# Nanobody design against 5-hydroxyisourate hydrolase

The target was 5-hydroxyisourate hydrolase from Myliobatiformes.

Target sequence: MTAPRLQHIQHHLVTSEKSNSWERDMSQSPLTTHALNTARGIPAARLAVTVSRLENEGWKEVARGVTNSDGRCPGLLTSQTFIPGIYKMKFATDEYWQSLKVASFYPYVEIVFNISDTSQKYHIALLLNPFSYTTYRGS

Starting nanobody, numbered sequentially along the chain: DVQLVESGGGVVQPGGSLRLSCVASGYTGEILWKGWYRQAPGKEREKVAHIDHLGLIGYADSAKGRFTISRDESKNTVYLQMNSLRPEDTAAYYCRALLLRDLSWYWGQGTLVTVSS

Predicted starting complex, target first:
């Protein structure tokens, strides 16, 4: 009777493969975002983000996350869930400024865009000041 | 590679003026944010002034009324005009920029300002 050999593989993959797997996942993500607090010159960390796609009965949420310490949401969407359509990203910017005890104007920011070519990558940058914001599409 | 190169530092008497320049090179595209930081001996690096791509400007309290940030987009240059200099303005001054290409922050190597009689 031959015992199965299972124990070593899982620990090995966690340590050495982790950075490569993460980098491949990031490079294959079709829709990404980066939020920056340009009033302070820092990343906009802990900013809630929701992604929705417009369907016949209205907006359907397809992803959500919170920005990390670099102001990014890695792994927000996968290529399997990314289809052509009208999308919006909603940023909970008032909650963000309130956590910093800063008065701000916009209760949230929504960025609406159209995707027709899902073989491209789309990067949505958001630059925040308390009373203004700027967005760019990068690739 | 991206480089930020500061110039215009030197030794000046109290009440004097200096103009710092920072030239960005090795990059094509938009620079979304440009700023000046300083680090006095034994202190943490602090922001002095910034200007973003919309022309929105912020100053540290210690700089308000004495320092003016400006830019020349055609030369990829940001300036810091420093007037009414005081001994406590003595520091290494660093340029900092946020680039649209990778949304990453870059630092210059610094230029020394000494205010002494």
């Amino acid at each position: 009777m031959t015992a199965p050999r299972l124990q070593h593989i899982q620990h090995h993959l966690v340590t050495s493969e982790k950075s490569n797997s993460w980098e491949r996942d990031m490079s294959q993500s079709p829709l990404t975002t980066h939020a920056l607090n340009t009033a302070r010159g820092i990343p906009a960390a802990r900013l809630a983000v929701t992604v929705s796609r417009l369907e016949n009965e209205g907006w359907k949420e397809v992803a959500r996350g919170v920005t990390n310490s670099d102001g990014r949401c890695p792994g927000l969407l996968t290529s399997q869930t990314f289809i052509p359509g009208i999308y919006k990203m909603k940023f909970a910017t008032d909650e963000y400024w309130q956590s910093l005890k800063v008065a701000s104007f916009y209760p949230y920011v929504e960025i609406v865009f159209n995707i027709s070519d899902t073989s491209q990558k789309y990067h949505i940058a958001l630059l925040l000041n308390p009373f203004s914001y700027t967005t760019y599409r990068g690739s | 590679d991206v480089q930020l190169v500061e110039s215009g530092g030197g030794v000046v008497q109290p009440g004097g003026s200096l103009r710092l320049s920072c030239v960005a090179s090795g990059y094509t595209g938009e620079i979304l944010w440009k700023g000046w930081y300083r680090q006095a001996p034994g202190k943490e690096r602090e922001k002095v002034a910034h200007i973003d791509h919309l022309g929105l400007i912020g100053y540290a309290d210690s700089a308000k009324g004495r320092f003016t940030i400006s830019r020349d987009e055609s030369k990829n240059t940001v300036y810091l005009q420093m007037n009414s200099l005081r001994p406590e303005d003595t520091a290494a001054y660093y340029c900092r920029a946020l680039l649209l290409r990778d949304l990453s922050w870059y630092w210059g190597q610094g230029t020394l300002v000494t205010v002494s009689s």

All structures and binding outcomes here came from computation, not from experiment.

## CDR3 against the target's strands

The first candidate carried L103→F in the binder's CDR3, where leucine had packed against target A125. Predicted affinity was higher, and this became the parent sequence. The phenylalanine touched target L36, H123, A125 and Y136, and its backbone hydrogen-bonded to target H34. Binder W105 also gained contacts with target L36, I42 and P43. The larger ring probably covered surface that leucine could not reach.

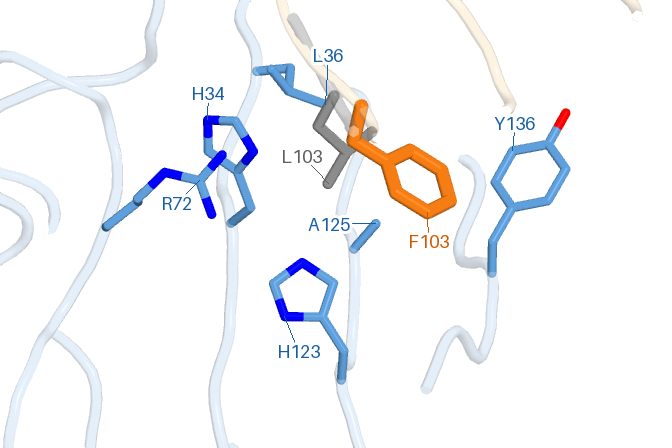
L103→F near target H34, L36, H123, A125 and Y136, with the old side chain in gray, the new one in orange and target residues in blue. Only one of the repeated predictions is pictured each time, with dashes for its possible hydrogen bonds; the discussion ignores those that don't recur across predictions.

W105→F replaced the CDR3 tryptophan lying against target L36, G41, I42 and P43. The change was predicted to be beneficial and was carried forward. Phenylalanine kept the same partners, while binder F103 added packing against target H34. A smaller ring may have sufficed for this nonpolar patch while letting the loop settle more closely.

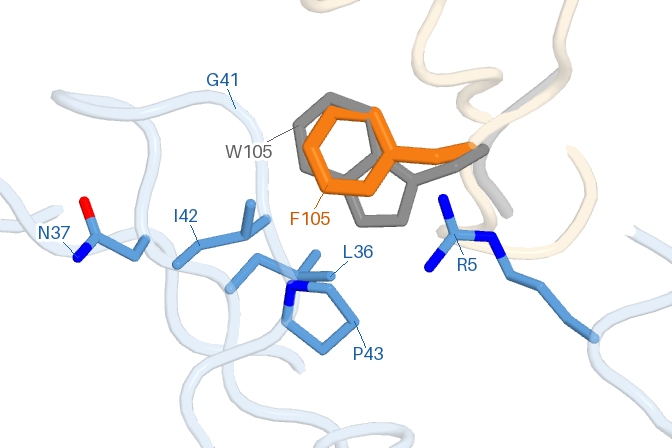
W105→F beside target L36, G41, I42 and P43.

## CDR2 near target A39

G58→E added an acidic side chain at a CDR2 position with no consistent target contact. It was predicted to be neutral, so the parent sequence stood. The glutamate only grazed target A39, which offered no charge to pair with, and binder F105 lost its contact with target P43.

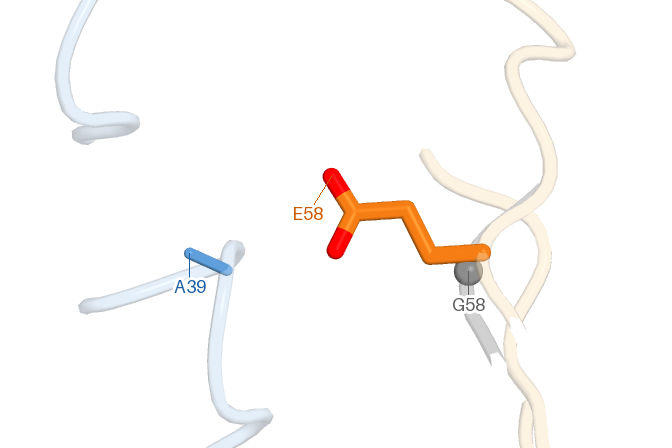
G58→E next to target A39.

## CDR3 from target H34 to G41

F103→Y put a hydroxyl on the binder ring that rested against target H34, L36, H123, A125 and Y136. Predicted affinity was lower, and phenylalanine stayed. Tyrosine preserved the backbone hydrogen bond to target H34 and most of the packing, but lost target L36. Its hydroxyl gained no hydrogen bond and may have nudged the ring away from that leucine.

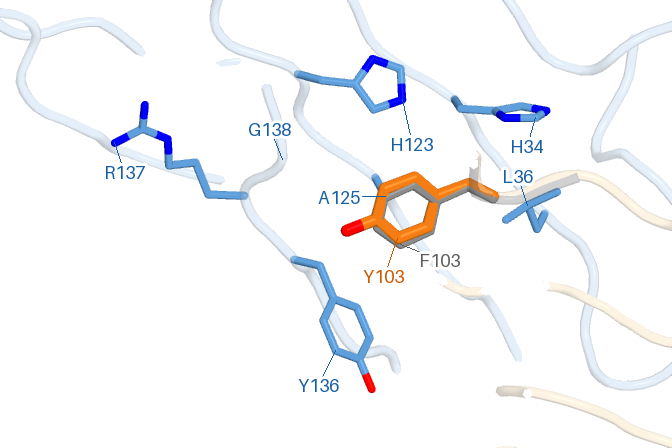
F103→Y among target H34, L36, H123, A125 and Y136.

Binder R96, at the base of CDR3, hydrogen-bonded to the backbone of target G41. The candidate with R96→Q had much lower predicted affinity and was dropped. Glutamine made no lasting contact, and the nanobody shifted on the target. Binder W33 lost its hydrogen bond to the target T38 backbone and its packing on G41, picking up target L127 instead. Framework Y37 moved its hydrogen bond from the backbone of target R40 to that of T38. Arginine's long reach seemed to anchor the binder's orientation.

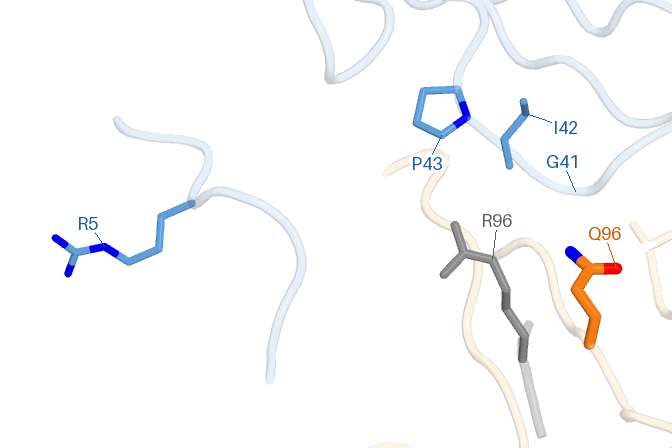
R96→Q near target G41, I42 and P43.

R96→Y placed an aromatic ring where the binder's arginine had reached the target G41 backbone. This was predicted to be strongly deleterious, and arginine was retained. Tyrosine failed to engage the target, and binder W33 and Y37 rearranged as they had with glutamine. Bulk and a hydroxyl apparently could not substitute for a flexible, charged hydrogen-bond donor.

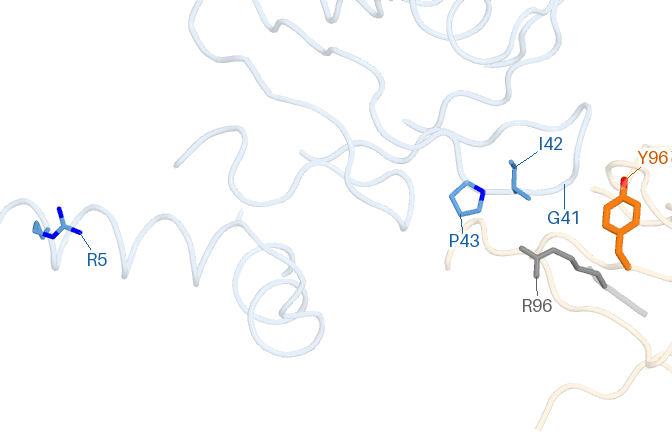
R96→Y near target G41, I42 and P43.

D102→N removed the charge from a CDR3 aspartate that only brushed target H34 and R72. Predicted affinity was much lower, leaving the parent sequence unchanged. Asparagine made the same faint contacts, but binder H53 lost its packing on target L127, and binder F105 on target L36. The local contacts did not explain so large an effect. The aspartate may have been attracted to target R72 at a distance, or helped shape the loop.

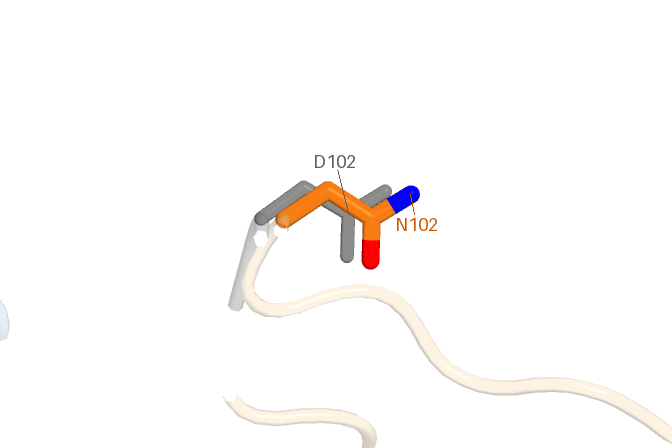
D102→N, with no target residue close enough to be drawn.

In CDR3, L98→I exchanged a leucine spanning target L36 and L127 for its isomer. The prediction was that this was strongly deleterious, and it was discarded. Isoleucine still touched target L36 but no longer L127. Because it branches nearer the backbone, it probably had the wrong shape to bridge both, despite being similarly hydrophobic.

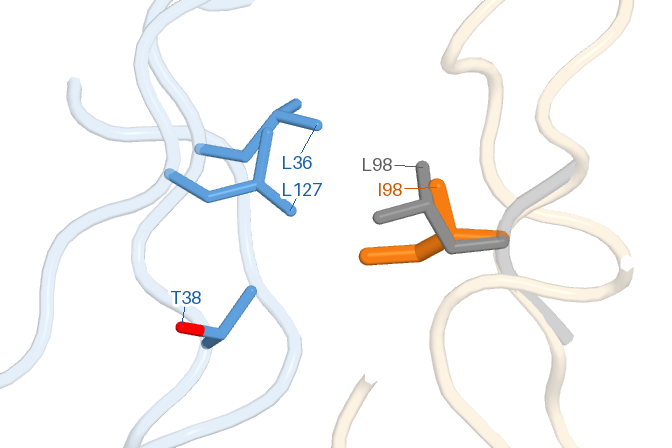
L98→I near target L36, T38 and L127.

## Around target T134 and Y136

L54→Q made a CDR2 residue polar where it lightly touched target S132 and T134. Predicted affinity was about the same, and the change was not adopted. Glutamine's contacts were equally tenuous, suggesting that neither side chain contributed much at this edge.

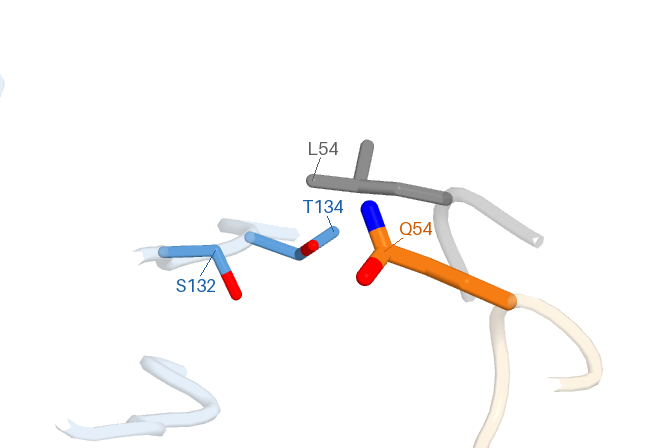
L54→Q beside target S132 and T134.

The next candidate, L100→R, introduced a positive charge where a CDR3 leucine packed against target Y136. Predicted affinity was higher, making this the new parent sequence. Arginine packed against the same tyrosine and gained no other partner, so the contacts alone did not account for the gain. One possibility was a cation–π interaction between its charged tip and the aromatic ring.

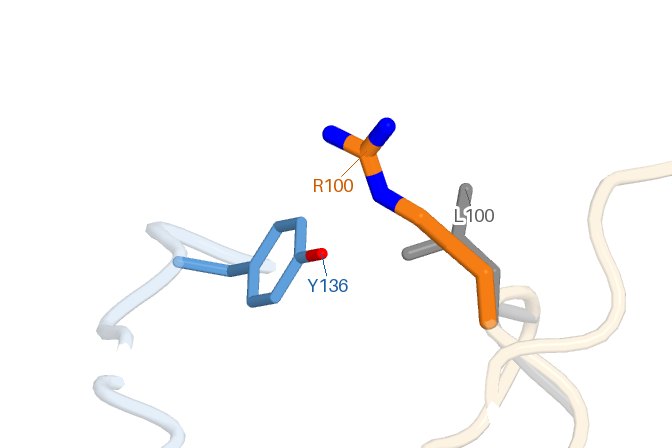
L100→R against target Y136.

## The base of CDR3

R96→Y was tried again, now alongside binder R100, replacing the arginine bonded to the target G41 backbone. The change was predicted to be deleterious and was rejected. Tyrosine again found no stable partner, and the binder moved. Binder W33 traded target T38 and G41 for L127 and a hydrogen bond to Y136, binder Y37 bonded to the target T38 backbone, and binder L32 lost target L127. The new contacts apparently did not make up for the missing anchor.

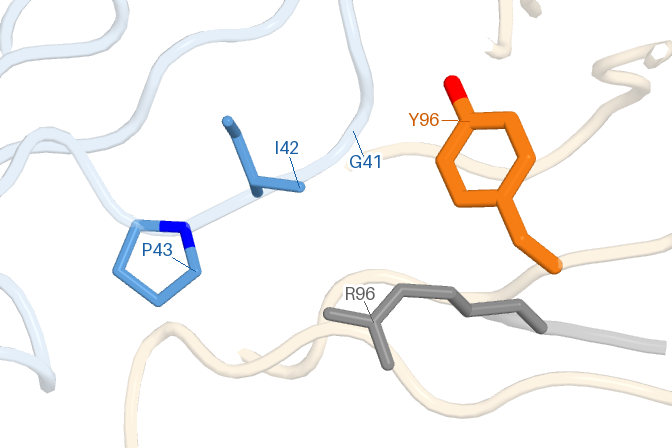
R96→Y in the R100 background, near target G41, I42 and P43.

## CDR2 and CDR3 along the strands and loops

L56→I altered a CDR2 leucine that had no regular contact with the target. This candidate was predicted to be neutral and was not kept. Isoleucine also stayed clear of the target, which likely explained why branching mattered so little here compared with binder position 98.

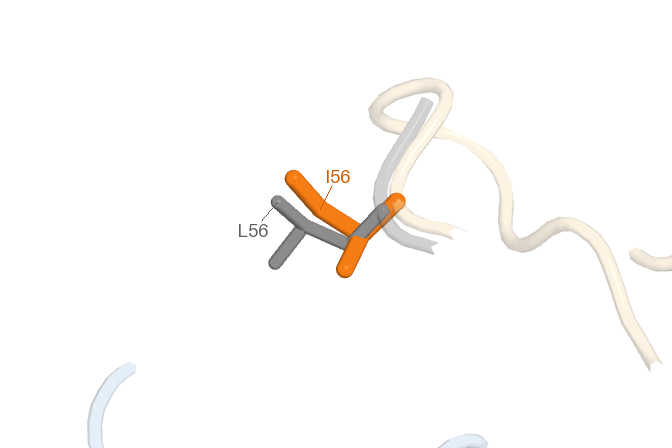
L56→I, with no target residue near enough to be shown.

S104→T added a methyl group to the CDR3 serine that hydrogen-bonded to target R72. Predicted affinity was essentially unchanged, so serine remained. Threonine made the same bond, suggesting that either small hydroxyl side chain would serve.

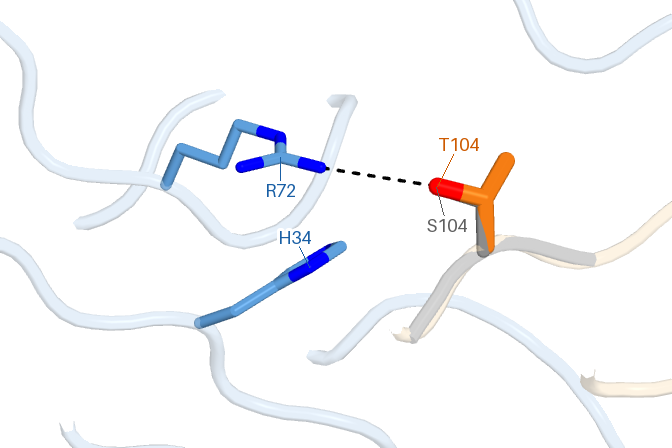
S104→T near target H34 and R72, with the old binder superimposed on the new pose.

Binder H53 in CDR2 packed against target L127 and T134 and hydrogen-bonded to the latter. With H53→V, predicted affinity was lower, and the parent sequence kept its histidine. Valine retained the packing and added target Y136, but its side chain could not form the hydrogen bond. That bond was probably worth more than the extra nonpolar contact.

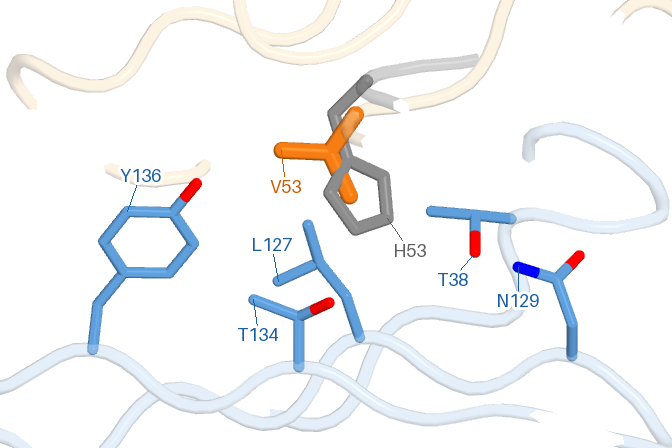
H53→V near target L127, N129, T134 and Y136.

F105→Y added a hydroxyl to the CDR3 ring covering target L36, G41, I42 and P43. It was predicted to be deleterious, and phenylalanine was retained. Tyrosine kept that packing and formed hydrogen bonds to the backbone of target N37 and I42, while framework K47 gained contact with target R40. These gains left the outcome unexplained, although stripping water from the hydroxyl may have cost more than its bonds returned.

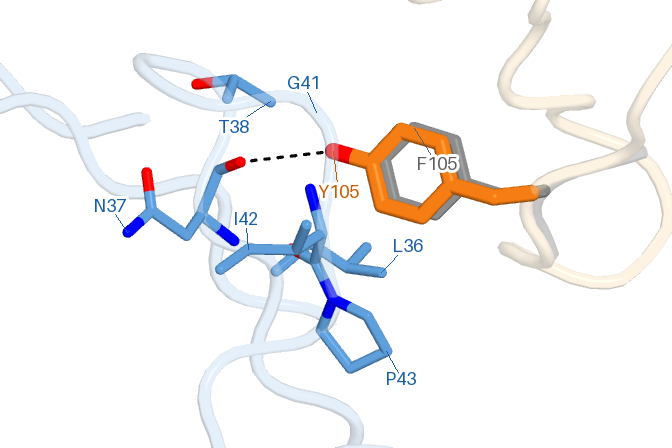
F105→Y among target L36, N37, G41, I42 and P43.

## The resulting interface

The best design combined L103→F, W105→F and L100→R. Its predicted affinity was much higher than that of the starting nanobody, and its interface was modelled with moderate confidence.

Final sequence: DVQLVESGGGVVQPGGSLRLSCVASGYTGEILWKGWYRQAPGKEREKVAHIDHLGLIGYADSAKGRFTISRDESKNTVYLQMNSLRPEDTAAYYCRALLRRDFSFYWGQGTLVTVSS

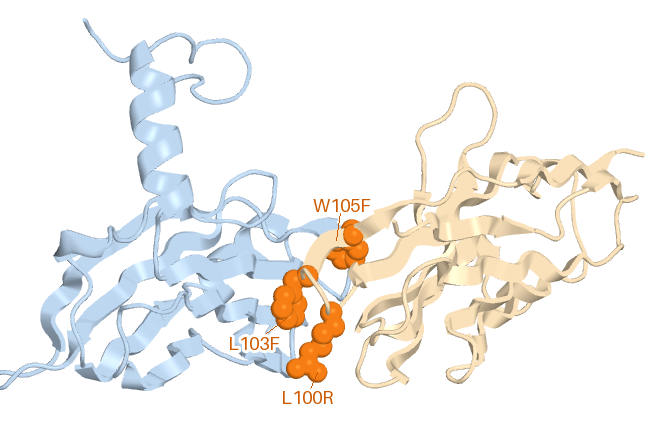
The whole final complex, with the target in pale blue, the binder in pale orange and the side chains that differ from the start as orange spheres.

The predictions favored closely fitted nonpolar side chains in the binder's CDR3: phenylalanine at 103 over target L36, H123, A125 and Y136, phenylalanine at 105 over target L36 and G41 to P43, and leucine at 98 between target L36 and L127. Against target Y136, they preferred arginine to leucine at binder position 100.

They also favored keeping binder R96 bonded to the target G41 backbone, H53 bonded to target T134, and the acidic D102 despite its sparse contacts. Serine or threonine at binder position 104 suited target R72. Binder L32, W33, Y37, K47 and D52 completed the modelled interface but were never varied, and the changes at 54, 56 and 58 made little predicted difference.

The changes to avoid, by these predictions, were glutamine or tyrosine at binder position 96, isoleucine at 98, asparagine at 102, valine at 53, and tyrosine on either aromatic site, 103 or 105.